A loop arginine, flanked by a proline and a tyrosine, marked the binding site on the molybdenum cofactor carrier from Planctomycetia. Beside it, two helices offered a largely nonpolar surface to an 89-residue minibinder.

Target sequence: MRLVRVISGGQTGADRAALVAAKAAGLATGGWMPKGFLAHDGERPEFASLYGLREHESPRYPPRTALNVKESDATLRFATDWASPGEALTLKMIERYGRPHLDVTPGRGETVATVVEWLRHHDPHVLNVAGNSERTSPGIEAFVTAFLADVFAQLVRPI

Starting binder sequence: QEPMSEEEVEFFLDFLDLDVVGKMNFDDDFFQELGYKSADDFVRGVGPEYAGRLKKRYSKIANNPKNPAKVRKNAQKVADKLAKKAAEQ

The predicted pose of the binder on its target:
Amino acid sequence: MRLVRVISGGQTGADRAALVAAKAAGLATGGWMPKGFLAHDGERPEFASLYGLREHESPRYPPRTALNVKESDATLRFATDWASPGEALTLKMIERYGRPHLDVTPGRGETVATVVEWLRHHDPHVLNVAGNSERTSPGIEAFVTAFLADVFAQLVRPI
Amino acid sequence: QEPMSEEEVEFFLDFLDLDVVGKMNFDDDFFQELGYKSADDFVRGVGPEYAGRLKKRYSKIANNPKNPAKVRKNAQKVADKLAKKAAEQ
């Protein structure tokens, strides 16, 4: 297993969950945030030291989203609303940079085992995690945190 | 106010042609999900060379009868703001 780092945009919801779960699993973290370390719940300059996040020149989200897809080997997404503007942006960047991706809708049947198999198949060194914000999908942060804790725990087990 | 990057403009030009736009409400919440403060903030960031092209995209959404009335109304509001932006140059 080559997975060393999990990156995201630092936003509430799926982004934040990925950083929490990856750090708890002993994986390195990182990613790009908008200028000012902006998220929906305020500025997060502490994420530089806590998660290794870096600040983009732009205060808007699209440029840092593009870098997170570009600087990863695969993108894993969590959403209940796939029509949201953030998901459209991320999908466009996935297509632009030709990265494999897997979409998980909470409660739809994609399982921890499905994601573990996908990660073993693509064997990314750097995994980008994206998806709905907590504002768009209330409760998604808690779901993704627990889900990814299980995924990462299974990835360290011998097959 | 920081102008939109070329990548941001290309995103919007391509995105607004997708069928999924009929599921999107182009109000301030939509733009806040992309890091703008409002629809006005989005329009303020549009460079003069792109205002007409983006206006045409929002007008196409507003004029498509398959899109819900609320989506069409709010797309027209964005198109009108972009038209004013283009005229102020």
């Amino acid at each position: 297993m080559r997975l060393v780092r999990v990156i995201s945009g630092g936003q509430t919801g799926a982004d934040r969950a990925a950083l929490v779960a990856a750090k708890a699993a002993g994986l390195a973290t990182g990613g790009w945030m908008p200028k000012g370390f902006l998220a929906h719940d305020g500025e997060r300059p502490e994420f530089a030291s806590l998660y290794g996040l870096r600040e983009h020149e732009s205060p808007r989200y699209p440029p840092r989203t593009a870098l997170n897809v570009k600087e990863s080997d695969a993108t894993l997404r969590f959403a209940t609303d796939w029509a949201s503007p953030g998901e459209a942006l991320t999908l466009k960047m996935i297509e632009r940079y030709g990265r494999p991706h897997l979409d998980v809708t909470p409660g739809r049947g994609e399982t921890v085992a499905t994601v573990v198999e996908w990660l073993r198949h693509h064997d990314p060194h750097v995994l980008n995690v994206a998806g709905n914000s907590e504002r768009t999908s209330p409760g998604i942060e808690a779901f993704v945190t627990a889900f990814l804790a299980d995924v990462f725990a299974q990835l360290v087990r011998p097959i | 106010q920081e102008p939109m990057s070329e990548e941001e403009v290309e995103f919007f030009l391509d995105f607004l042609d997708l069928d999924v736009v009929g599921k999107m409400n182009f109000d301030d919440d939509f733009f806040q999900e992309l890091g703008y403060k409002s629809a006005d903030d989005f329009v303020r960031g549009v460079g003069p060379e792109y205002a007409g092209r983006l206006k045409k995209r929002y007008s196409k959404i507003a004029n498509n009868p398959k899109n819900p009335a609320k989506v069409r109304k709010n797309a027209q509001k964005v198109a009108d703001k972009l038209a004013k932006k283009a005229a102020e140059q």

All structures and effects on binding came from a computer model, and none was measured. Each mutant was built on, and compared with, the best design so far, called the incumbent.

The first mutant, p.Phe11Leu, was predicted to boost binding greatly. In the binder's first helix, Phe11 had rested on target Ala88, Leu89 and Lys92, whereas leucine reached target Ala66 and Met93. Binder Glu8 also gained a hydrogen bond to target Ser58 and a salt bridge to target Arg60. The smaller, branched side chain probably fitted between the two target helices better than a rigid ring. This mutant became the incumbent.

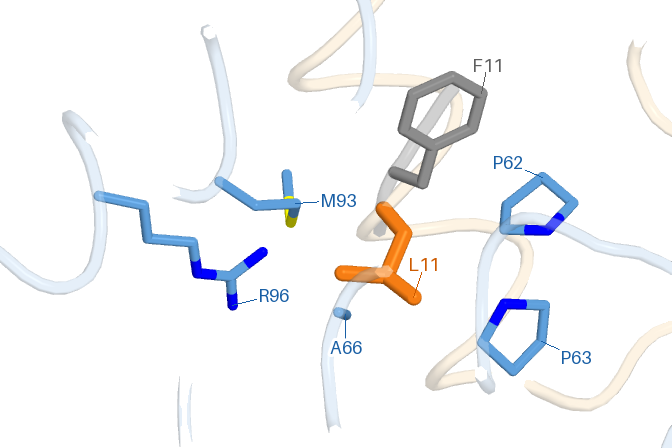
The p.Phe11Leu site near target Ala66 and Met93, with the old binder laid onto the new pose (old side chain gray, new one orange, target residues blue). These views use one predicted model apiece and draw its polar contacts as dashes; the description keeps to bonds found in a majority of the models.

With p.Phe15Val + p.Leu54Phe, predicted affinity was essentially unchanged, and the incumbent stayed. Valine kept the ring's contacts with target Ala88 and Leu89, while binder position 54, in the fourth helix, had no lasting contact in either form. Binder Glu7 gained a salt bridge to target Arg96 as binder Glu8 lost its new polar bonds, so gains and losses may have cancelled.

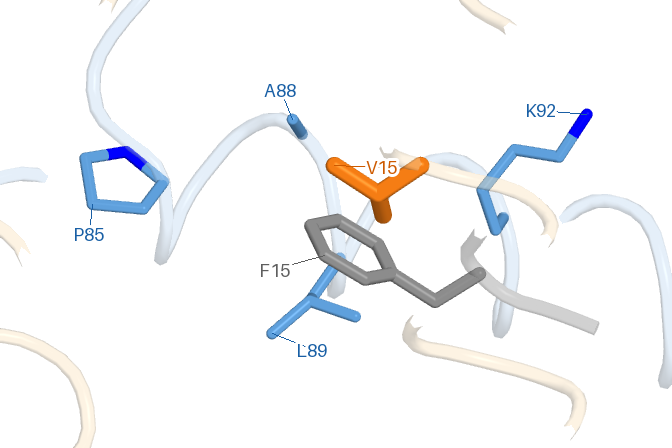
The p.Phe15Val mutation beside target Pro85, Ala88, Leu89 and Lys92.

The calculation disfavored p.Phe30His, which was dropped. Both rings lay against target Pro85 from the binder's second helix, so the contacts gave little explanation. Histidine, being smaller and more polar, may have covered the proline's hydrocarbon ring less well.

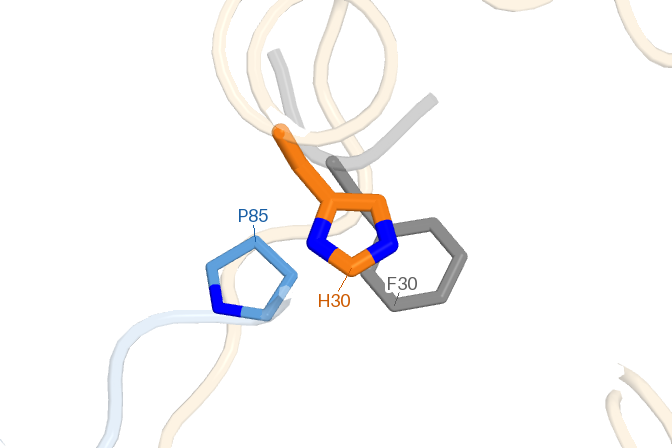
The p.Phe30His mutation beside target Pro85.

Mutant p.Leu18Trp ranked level with the incumbent and was not kept. From a binder loop, leucine had touched target Ala88 and Lys92; tryptophan touched target Leu91 and Lys92. The large indole seemed to relocate the contact without improving it.

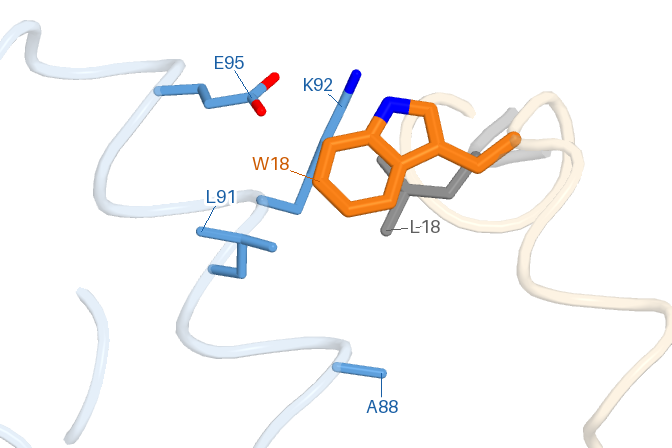
The p.Leu18Trp mutation with target Ala88, Leu91, Lys92 and Glu95.

Predicted affinity decreased with p.Phe15Trp, and the incumbent stood. Tryptophan stayed on target Leu89 but exchanged target Ala88 for Pro85. Its bulk may have been awkward against this helix face, although the contacts alone did not establish that.

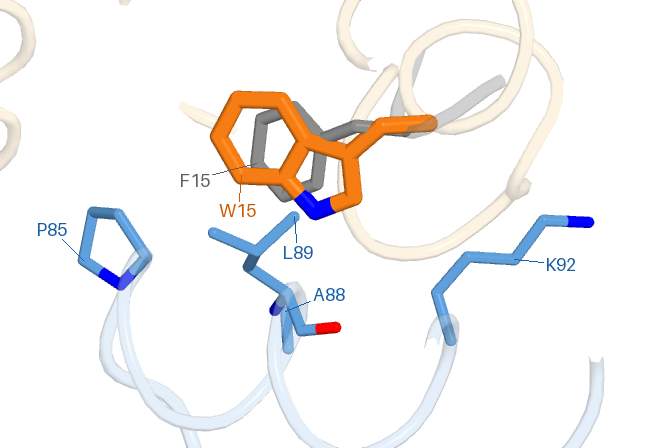
The p.Phe15Trp mutation facing target Pro85, Ala88, Leu89 and Lys92.

The p.Gly45Leu mutation was expected to help and was carried forward. Glycine in the binder's third helix had made no steady contact, whereas leucine leaned on target Arg60. Binder Leu11 and Phe12 also picked up target Pro62. Arginine carries its charge at the end of a hydrocarbon stem, which plausibly gave leucine a surface to cover.

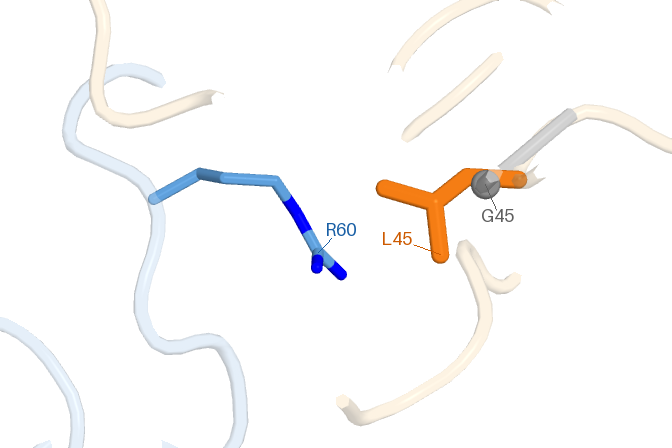
The p.Gly45Leu mutation next to target Arg60.

Mutant p.Glu33Val + p.Gly35Val ranked far worse and was discarded. The model could no longer place the binder reliably. Binder Glu33 had lain against target Pro85, and binder Gly35 had skimmed target Pro59, Arg60 and Tyr61. Valine might have disturbed the second helix or crowded the following loop, but the two effects could not be separated.

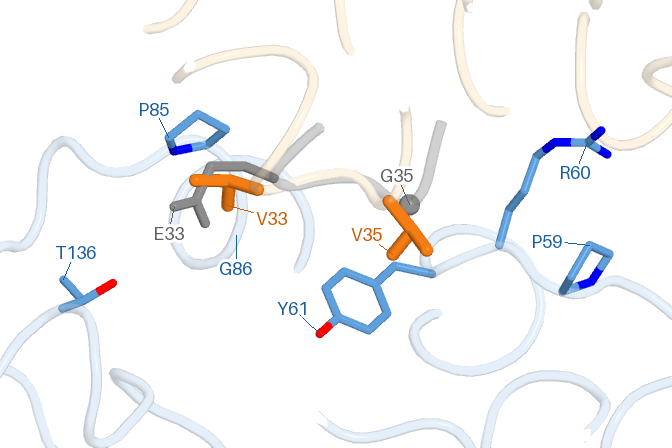
The p.Glu33Val + p.Gly35Val sites near target Pro59, Arg60, Tyr61, Pro85 and Thr136.

The calculation was indifferent to p.Glu2Ile + p.Phe15Val, so neither mutation was retained. Near the binder's amino terminus, isoleucine gave up a salt bridge to target Lys35 but still touched that residue and target Pro59. The backbone hydrogen bond to target Arg60 survived too. Binder Val15 held only target Leu89, where phenylalanine had also reached Ala88 and Lys92.

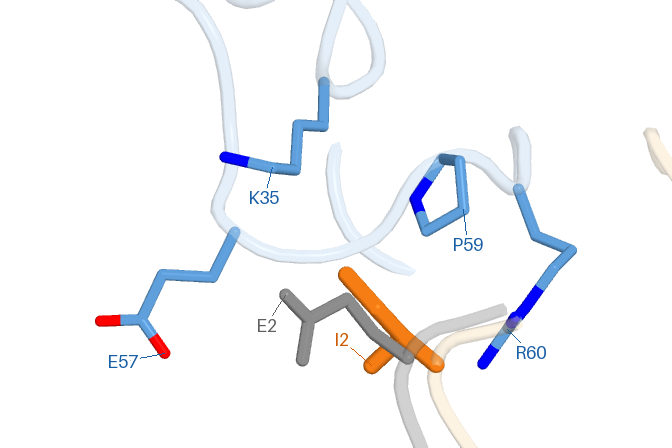
The p.Glu2Ile mutation with target Lys35, Glu57, Pro59 and Arg60.

On its own, p.Phe15Val was predicted to diminish binding and was set aside. Valine again kept target Leu89 and released Ala88 and Lys92, while binder Glu2 stopped packing against target Lys35 and Pro59. In this background, nothing appeared to make up for the smaller side chain's reduced coverage.

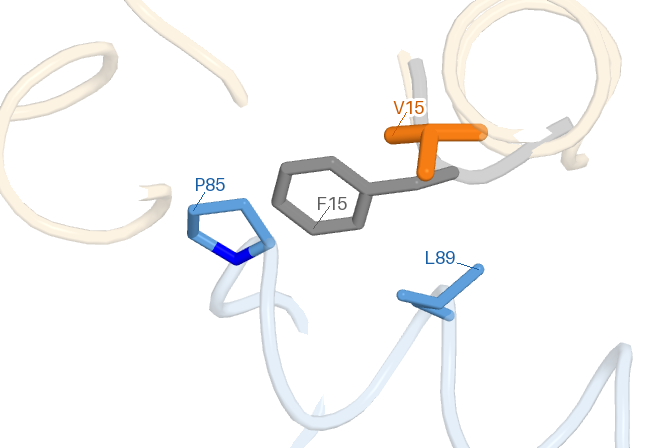
The p.Phe15Val mutation near target Pro85 and Leu89, with the old binder superposed on the new pose.

For p.Glu2Pro + p.Leu34Lys, predicted affinity decreased sharply, leaving the incumbent in place. No dependable arrangement of the complex emerged. Binder Leu34 had formed a backbone-to-backbone hydrogen bond with target Tyr61 and nestled among target Pro62, Pro85 and Leu89, an unpromising place for lysine's charge. However, proline also removed the binder glutamate that had paired with target Lys35, so neither mutation could be blamed alone.

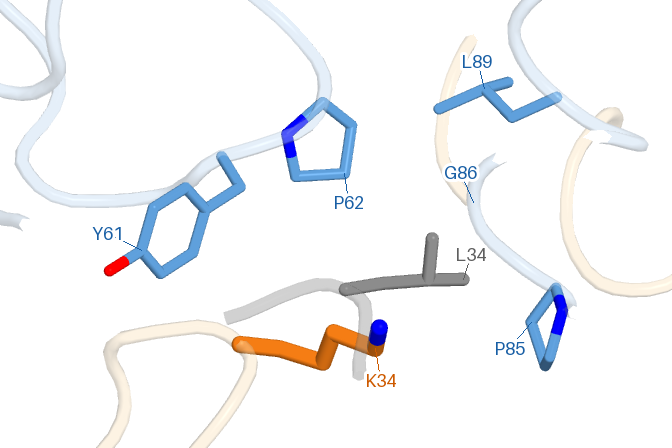
The p.Leu34Lys site among target Tyr61, Pro62, Pro85, Gly86 and Leu89.

The pair p.Phe15Ser + p.Gly35Glu ranked worse and was not adopted. The binder shifted, and its Ser15 touched target Pro85 instead of Ala88, Leu89 and Lys92. Binder Glu35 formed hydrogen bonds to target His40 and Tyr61 and a salt bridge to target Arg135. These polar gains apparently did not repay the lost packing or the displacement.

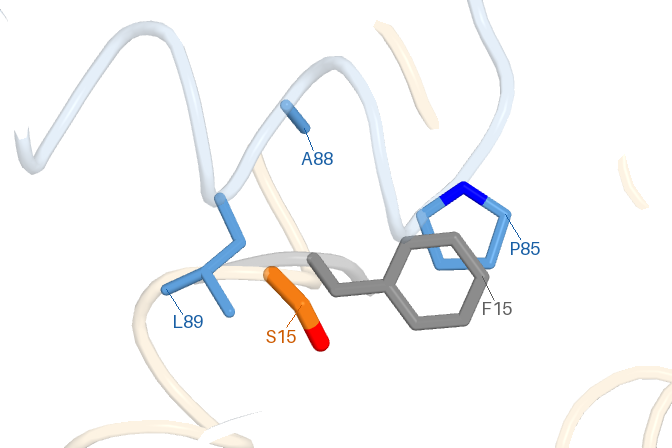
The p.Phe15Ser mutation near target Pro85, Ala88 and Leu89, with the old binder laid onto the new pose.

The calculation strongly disfavored p.Leu45Lys, so leucine remained. Lysine only grazed target Arg60, against which leucine had packed, and binder Leu11 lost target Pro62. Bringing a positive charge toward arginine probably added repulsion to the loss of nonpolar contact.

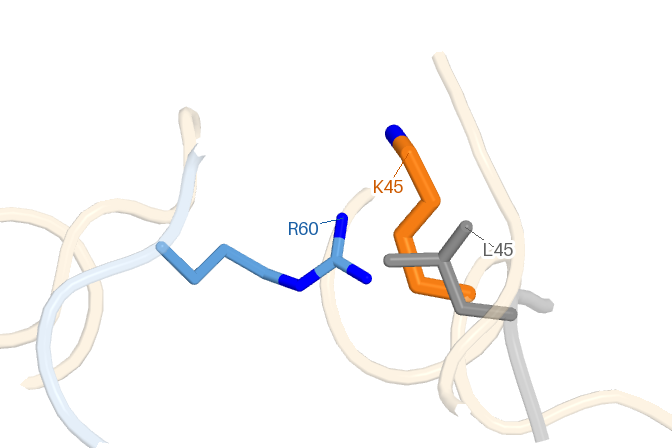
The p.Leu45Lys mutation next to target Arg60.

The p.Phe15Asp mutation was expected to hurt badly and was rejected. Aspartate abandoned target Ala88 and Leu89 and scarcely reached target Lys92, forming no salt bridge with it. A short carboxylate is costly to strip of water and was presumably ill suited to this nonpolar patch.

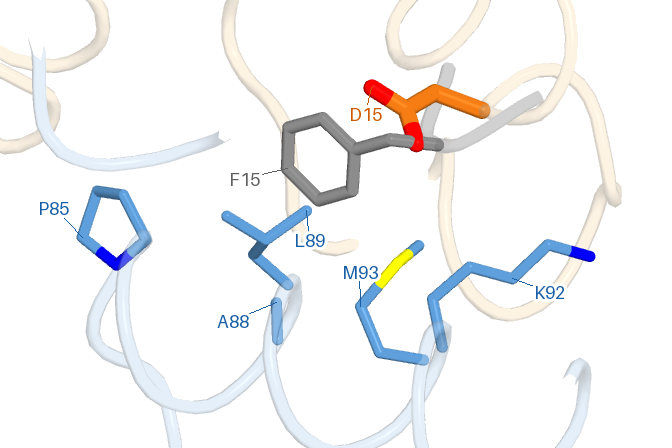
The p.Phe15Asp mutation facing target Pro85, Ala88, Leu89, Lys92 and Met93.

With p.Phe15Val + p.Leu18Ser, predicted affinity increased greatly, and the mutant became the incumbent. Binder Val15 sat on target Pro85 and Leu89, giving up Ala88 and Lys92. Binder Ser18 merely brushed those last two, and the leucine it replaced had by then lacked any steady contact. Meanwhile, binder Leu11 gained target Pro63 and Leu89. Because p.Phe15Val alone had ranked worse against the same incumbent, serine made the difference in this pairing, though it was never tested with Phe15. A small polar loop residue may have let the first helix settle more snugly.

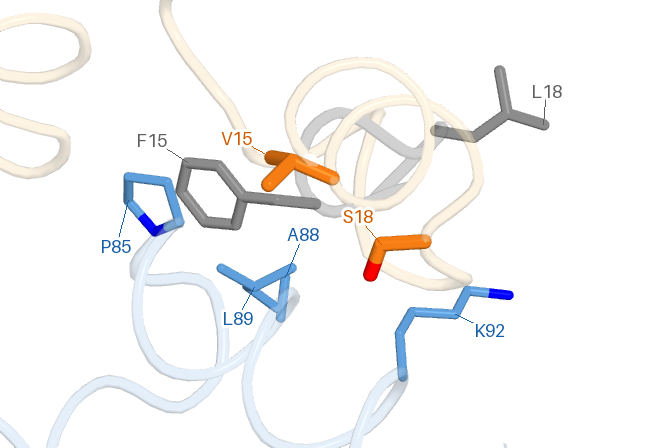
The p.Phe15Val + p.Leu18Ser mutations near target Pro85, Ala88, Leu89 and Lys92, with the old binder superposed on the new pose.

Mutant p.Gln32Glu left the ranking about the same and was not carried forward. Glutamine in the binder's second helix had hovered near target His40, Tyr61 and Arg135, and glutamate formed a salt bridge with that arginine. Ion pairs at an interface's edge compete with water, which may explain the lack of benefit.

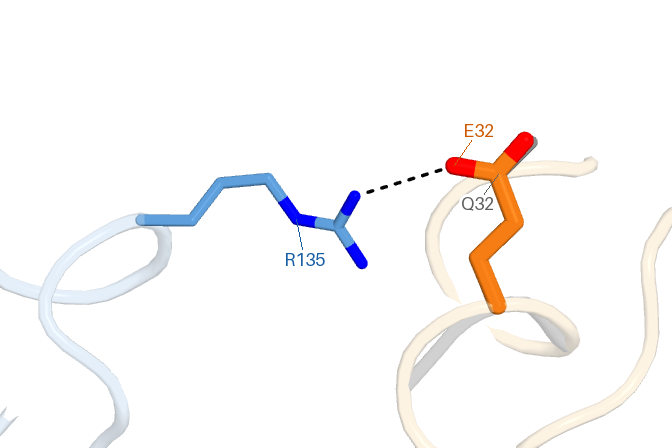
The p.Gln32Glu mutation beside target Arg135.

For p.Pro3Ala + p.Leu34Glu, no appreciable change in binding was predicted, and the incumbent remained. Binder position 3 lost its backbone hydrogen bond to target Arg60. Binder Glu34 kept target Pro85 but lost target Pro62 and the backbone bond to target Tyr61. New links from binder Asp29 to target Arg135 and from binder Glu33 to target His40 may have compensated.

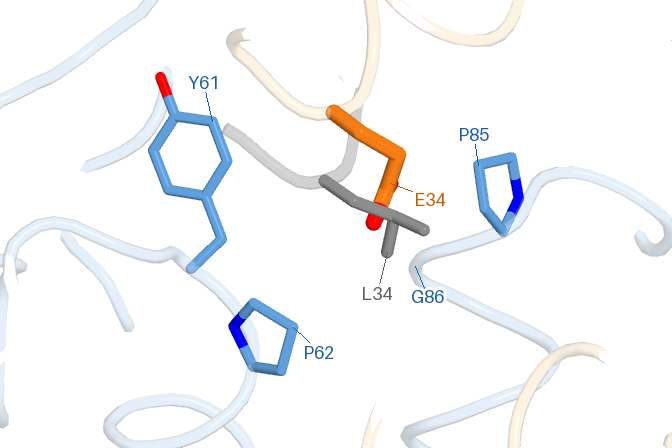
The p.Leu34Glu mutation among target Tyr61, Pro62, Pro85 and Gly86.

The best design overall carried p.Phe11Leu + p.Phe15Val + p.Leu18Ser + p.Gly45Leu. It ranked far better than the start, and its interface was predicted with confidence.

Final binder sequence: QEPMSEEEVELFLDVLDSDVVGKMNFDDDFFQELGYKSADDFVRLVGPEYAGRLKKRYSKIANNPKNPAKVRKNAQKVADKLAKKAAEQ

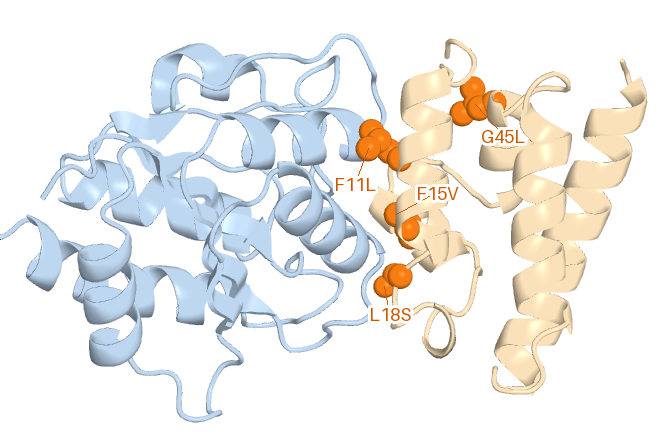
The whole final complex, with the target pale blue, the binder pale orange and side chains that differ from the start as orange spheres.

For this target, the predictions favored compact nonpolar side chains on the binder's first helix. Leu11 spanned target Pro62, Pro63, Ala66, Leu89 and Met93, while binder Val15 covered target Pro85 and Leu89 but was an advantage only alongside Ser18. Phenylalanine was preferred to histidine at binder position 30. Leucine was preferred at position 45, although its contact with target Arg60 was not a steady feature of the final model.

Around this core, binder Leu34 bonded to the backbone of target Tyr61, and binder Tyr36 lay against target Arg60. The binder's acidic Glu8, Asp14 and Glu33 paired with target Arg60, Arg96 and Arg135, respectively, though an extra salt bridge brought no predicted gain. The calculations argued against aspartate or tryptophan at binder position 15, lysine at 45, and the combinations p.Glu33Val + p.Gly35Val, p.Glu2Pro + p.Leu34Lys and p.Phe15Ser + p.Gly35Glu.